Shaping a nanobody against a bacterial EthD domain-containing protein

The target was a bacterial EthD domain-containing protein: MYKVVGLLKRPEGVEIEDFHRWWLEEHAEKVKKWPGLVRYCINLATTDDQVYDGVAEVWFDKREQMDSAFSKPEGQRARQSATDGSREIVILLTEEHVMVDG

The starting nanobody, numbered sequentially along its chain, was this: QVQLQESGGGLVQAGGSLRLSCAASGTDFRIDEMGWYRQAPGKERELVAGIDDGGSTNYADSVKGRFTISRDNAKNTVYLQMNSLKPEDTAVYYCAVWVTSRPGVTYLRLYWGQGTQVTVSS

Co-folded model of the target and the binder:
């Protein structure tokens, strides 16, 4: 499986709870529309003093779907939404290797 | 390891023009998408203009017809030409640049400039 991994940091002056609410209720709706998306998880930081405030994970079956996700209209809208709501964004395009299957 | 340097801000009378520049420097990077944002005191940061890697542009309604975004890929620089400036354009302007790694290993990272002040007097 292939995975887009996104790390986000809230803007200055934004409380982490408000940022997480925006992420789950507004931003996530744009990511859900990505063509070919298999699974989508948002991992919220449990404290407000970590380097990032959360991690999004989006799974794809094929590498081409992952590699082209941001060039499609839905991906462009999701990236714009993340830019509008975040101070810092890091995105990794990854190949997943399951070390323990639970 | 990418640095953005904004320039071109300053004080200008209403009706005047300014040209903002944002130059990216560093090693092992390629610019993907770029944009300009602005933030006035006590207000939220807002998108002003964006330009994608294919050259397609978008603008906030409040600046359409007055502002023009462009890019020079050879210089890793994005520009904002601001014409017919109004006092309500007064803000700190920030460039936002999405960069990718060199070929073979791909990631995307958003960088923000430090901001350049634009002040439009009546």
């Amino acid at each position: 499986m292939y995975k887009v991994v996104g790390l986000l940091k809230r803007p200055e002056g934004v409380e982490i709870e408000d940022f997480h609410r925006w992420w789950l209720e507004e931003h996530a709706e744009k990511v859900k529309k990505w063509p070919g998306l298999v699974r989508y998880c948002i991992n919220l930081a449990t404290t407000d003093d970590q380097v990032y405030d959360g991690v999004a994970e989006v799974w794809f079956d094929k590498r081409e779907q992952m590699d082209s996700a941001f060039s499609k209209p839905e991906g462009q809208r999701a990236r714009q939404s993340a830019t509008d709501g975040s101070r810092e964004i890091v995105i990794l395009l990854t190949e997943e290797h399951v070390m323990v299957d639970g | 390891q990418v640095q953005l340097q904004e320039s071109g801000g300053g004080l200008v009378q209403a009706g005047g023009s300014l040209r903002l520049s944002c130059a990216a420097s560093g090693t092992d990077f390629r610019i993907d998408e770029m944009g300009w944002y602005r933030q006035a005191p006590g207000k939220e940061r807002e998108l002003v203009a964006g330009i994608d890697d294919g050259g397609s542009t978008n603008y906030a309604d409040s600046v359409k017809g007055r502002f023009t975004i462009s890019r020079d890929n050879a210089k890793n620089t994005v520009y904002l030409q601001m014409n017919s400036l109004k006092p309500e354009d007064t803000a700190v302007y920030y460039c936002a640049v999405w960069v990718t790694s060199r070929p073979g290993v791909t990631y995307l990272r958003l960088y923000w400039g430090q901001g350049t002040q634009v002040t439009v007097s009546s």

Every structure and outcome here came from computation, and none was checked by experiment.

We began with T106F/Y107F/L108F in the binder's CDR3. T106 lay against target L93 and Y107 against L92, while L108 touched F70 and I91 and formed a backbone hydrogen bond with I91. Predicted affinity was higher, and this became the reference, the design to beat. F106 only grazed the target, F107 rested on L92, and F108 kept both its packing and its bond to I91. Phenylalanines may suit this hydrophobic strand, though no single substitution could claim the gain.

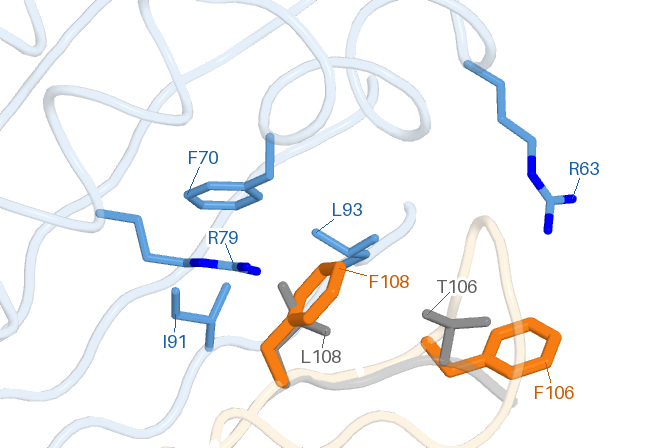
L108F and T106F near target F70, I91 and L93, with old side chains gray, new ones orange and target residues blue. The close-ups each come from a single predicted structure, whose polar contacts are dashed; the discussion ignores those that don't recur across predictions.

Round two tried V105A/R109G/L110R. V105 brushed target L93, R109 leaned on V90, and L110 sat against helix residue T83 and strand residue I89, pairing backbones with the latter. The variant was far less likely to bind, by the model, and had no reliable placement. A charge in leucine's snug site or a flexible glycine beside it could have been responsible.

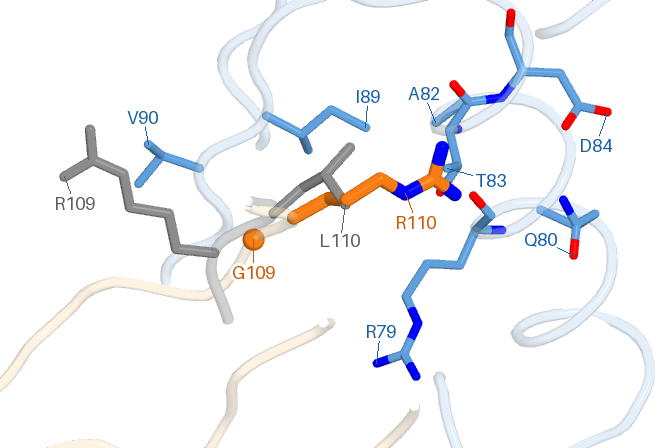
L110R and R109G overlaid on the reference pose, near target T83, I89 and V90.

Next came F106H/L110I, replacing the phenylalanine that skimmed target L93 and the leucine against T83 and I89. The pair was predicted to stabilize the complex and was carried forward. H106 made a backbone hydrogen bond with L93, I110 preserved leucine's contacts, and binder framework residue R45 reached the backbone of T83. Longer pairing along the target strand plausibly helped.

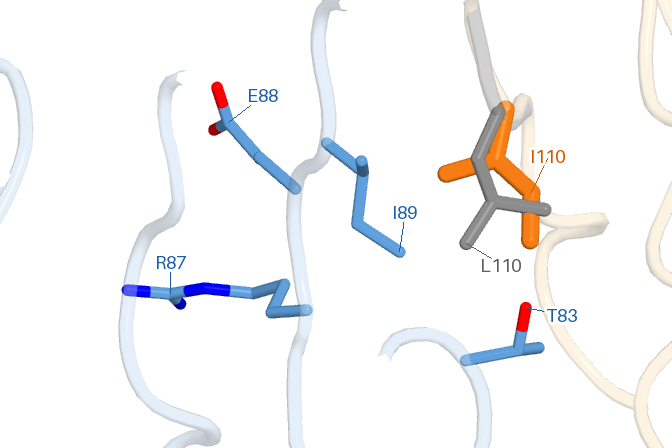
L110I beside target T83 and I89.

In round four, D32Q/R109N/I110V altered a CDR1 salt bridge to target R79, the contact with V90, and the side chain against T83 and I89. Predicted affinity was much lower, with no dependable pose. Losing charge or losing bulk might each have mattered.

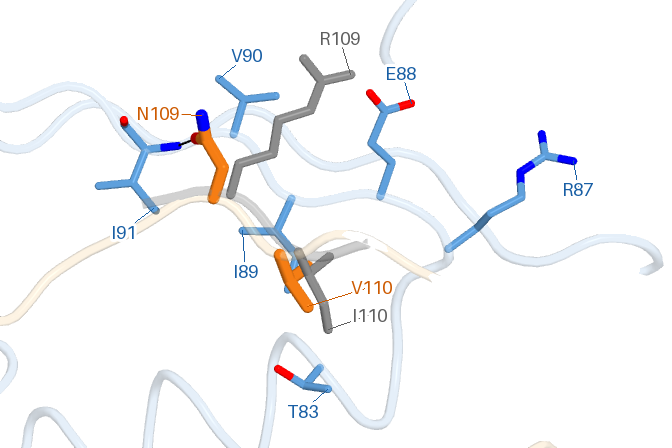
I110V and R109N near target T83, I89 and V90.

I110Y then changed only the residue touching target T83 and I89. It was predicted to be strongly deleterious, and the model could not place the binder with confidence. Tyrosine's ring was probably too large for the space between helix and strand.

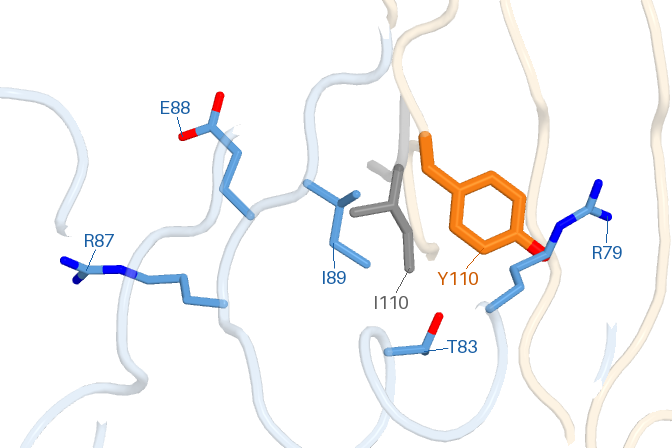
I110Y near target R79, T83 and I89.

Round six, I110L, returned leucine to that same site against T83 and I89. This design was more likely to bind, by the model, and became the reference. L110 made the same contacts as isoleucine, and binder framework residue W112 now also rested on target R87. Leucine's branching may simply have fitted better. Since this design differed from the round-one design only by F106H, it also showed that histidine's predicted benefit stood on its own.

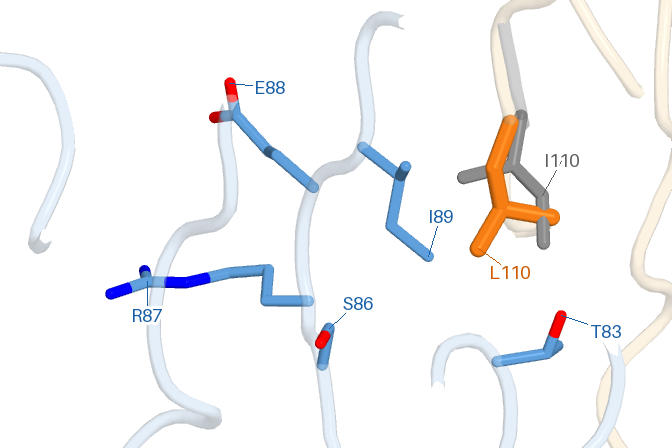
I110L beside target T83, R87 and I89.

With V105F/L110Q, we changed the valine at the edge of target L93 and the leucine on T83 and I89. The combination was predicted to destabilize the complex severely, leaving no credible pose. A polar amide seemed a poor substitute for leucine, although the bulkier F105 may have contributed.

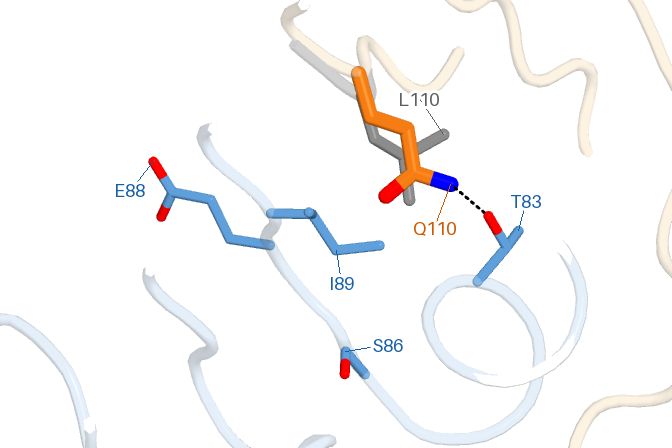
L110Q near target T83 and I89.

Round eight was F107L/F108W/L110G. F107 lightly touched target I91 and L92, F108 lay against F70 and I91, and L110 against T83 and I89. Predicted affinity fell sharply, and the binder's position became uncertain. Glycine would have emptied leucine's site, while tryptophan might have crowded its neighbors.

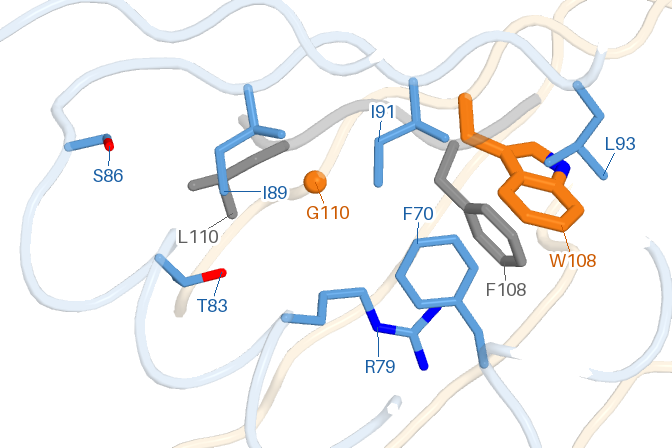
F108W and L110G near target F70, T83, I89 and I91.

We then took D32Q alone, replacing an aspartate that formed a salt bridge with target R79. It was predicted to be highly deleterious. Q32 still hydrogen-bonded to R79, and binder F108 gained contact with L93, but binder R45 lost its bonds to the backbone of T83, D84 and S86. A neutral hydrogen bond apparently could not replace the charge pair, which may also have held the whole nanobody in position.

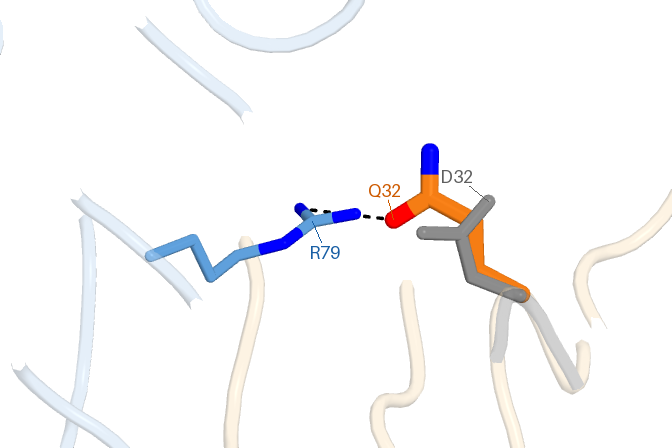
D32Q beside target R79.

Round ten, F107L/R109S, changed the light contact with target I91 and L92 and the arginine lying on V90. By the model, binding was much less likely, and no trustworthy pose emerged even with L110 intact. Both replacements were smaller, so the strand may have lost useful cover.

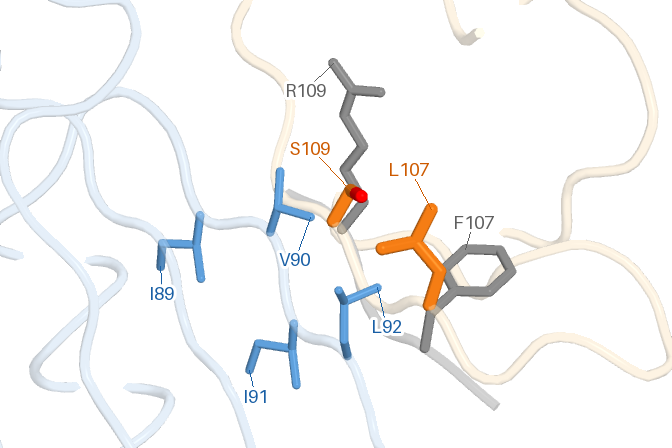
F107L and R109S along target I89, V90, I91 and L92.

H106T/R109E/L110N followed, at the residues meeting target L93, V90, and T83 with I89, respectively. Predicted affinity was far lower, and the complex could not be modelled reliably. Glutamate might have been repelled by target E88, which had formed a salt bridge with R109 in the starting design, and asparagine would have put a polar group in leucine's place.

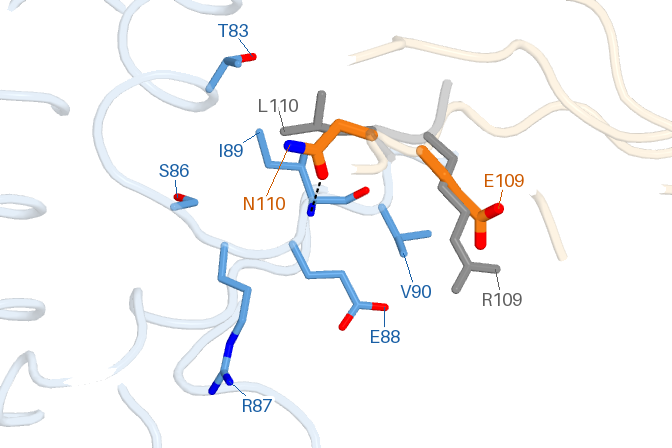
L110N and R109E near target T83, E88, I89 and V90.

Round twelve made the single substitution E33H, at CDR1's other salt bridge to target R79. This was predicted to destabilize the complex. H33 made only glancing contact with Q76 and R79, suggesting that the negative charge had been useful here too.

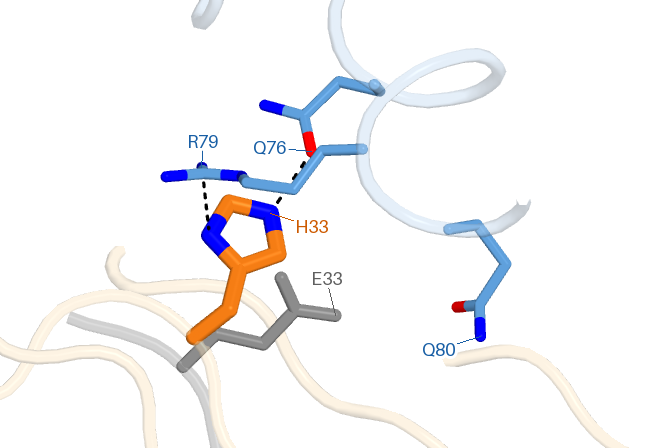
E33H near target Q76, R79 and Q80.

E33R/H106T changed that same salt-bridging glutamate along with the histidine paired to target L93. The model rated the variant less likely to bind. R33 hydrogen-bonded to Q80 instead of pairing with R79, while T106 kept the backbone bond to L93. The missing salt bridge was the likelier cause, though the two effects were not separated.

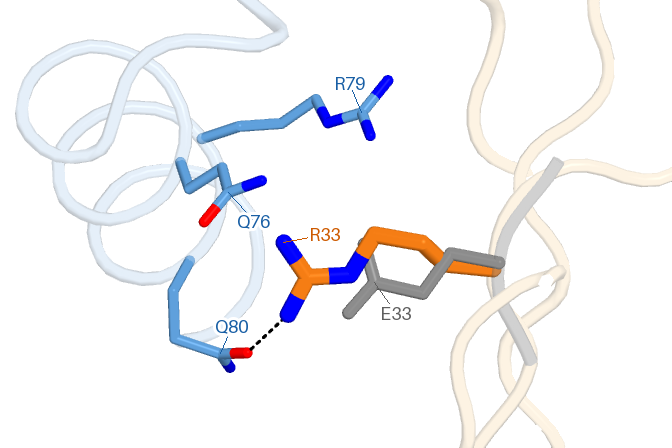
E33R near target Q76, R79 and Q80.

In round fourteen, D32E/E33Y/H106W replaced both acidic partners of target R79 and the histidine at L93. Predicted affinity dropped steeply. E32 scarcely reached R79, Y33 bonded to Q80, W106 retained the backbone bond, and binder F108 picked up L93. Neither salt bridge survived, hinting that side-chain length mattered at 32 as well as charge.

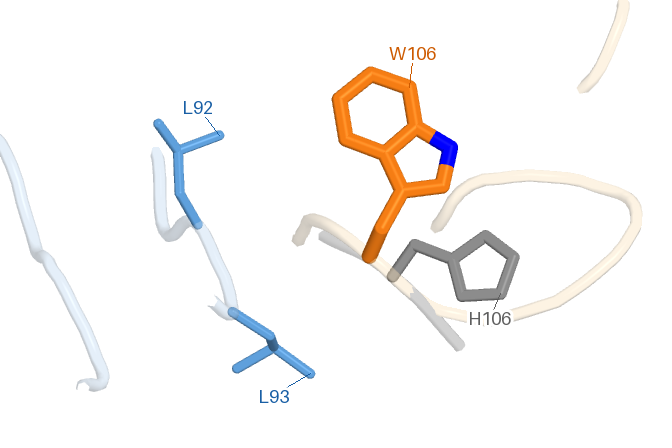
H106W beside target L92 and L93.

Then came H106V/L110T, at the backbone pairing with target L93 and the contact with T83 and I89. The pair was predicted to be very deleterious and gave no convincing pose. Position 106 had kept its backbone bond with other side chains, so suspicion fell mainly on the small, polar threonine.

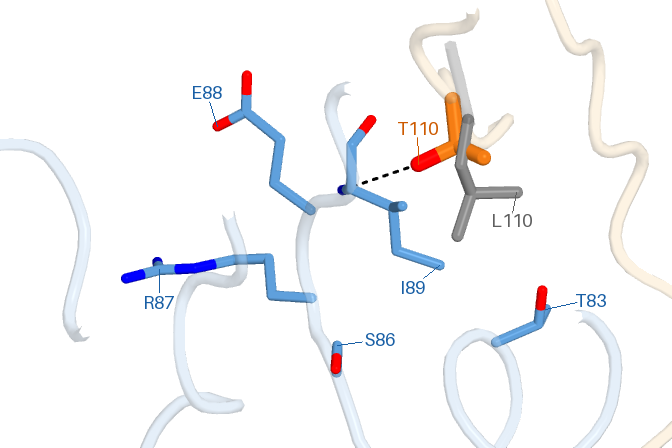
L110T near target T83 and I89.

Round sixteen tried W98K/L110E. In CDR3, W98 lay against target R79, I89 and I91 and hydrogen-bonded to T83, while L110 shared T83 and I89. The model predicted major destabilization and settled on no firm arrangement. Putting charges in place of both hydrophobic side chains probably spoiled the center of the interface.

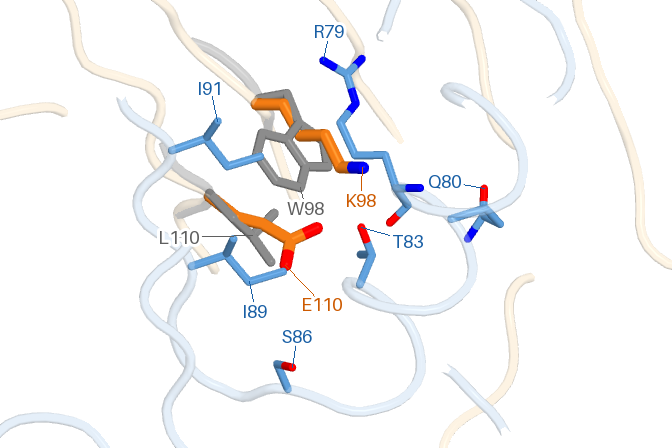
W98K and L110E overlaid on the reference pose, near target R79, T83, I89 and I91.

The best design was therefore the one from round six, carrying T106H/Y107F/L108F relative to the start. Its predicted affinity was much higher than the starting nanobody's, with moderate confidence in the modelled interface. Its sequence was: QVQLQESGGGLVQAGGSLRLSCAASGTDFRIDEMGWYRQAPGKERELVAGIDDGGSTNYADSVKGRFTISRDNAKNTVYLQMNSLKPEDTAVYYCAVWVTSRPGVHFFRLYWGQGTQVTVSS

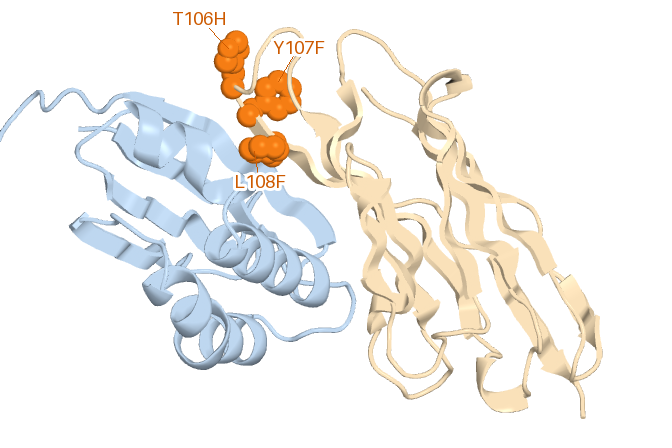
The whole final complex, with the target pale blue, the binder pale orange and the side chains changed from the start as orange spheres.

So what did this target want? The predictions favored a CDR3 running along its strand, with binder positions 106, 108 and 110 pairing backbones with target L93, I91 and I89. Leucine was the best side chain tried at 110, ahead of isoleucine. Tyrosine there was strongly disfavored, as was every combination carrying a smaller, polar or charged residue at that position. Histidine was preferred to phenylalanine at 106. F107, F108, R109 and W98 covered the strand and its surroundings, though none was tested alone.

On the helix, the predictions favored acidic D32 and E33 facing target R79, with binder framework residues Y37, R45 and W112 supporting the stretch from Q80 to R87. The changes to avoid were those that broke the salt bridges or disturbed the hydrophobic fit against T83 and I89.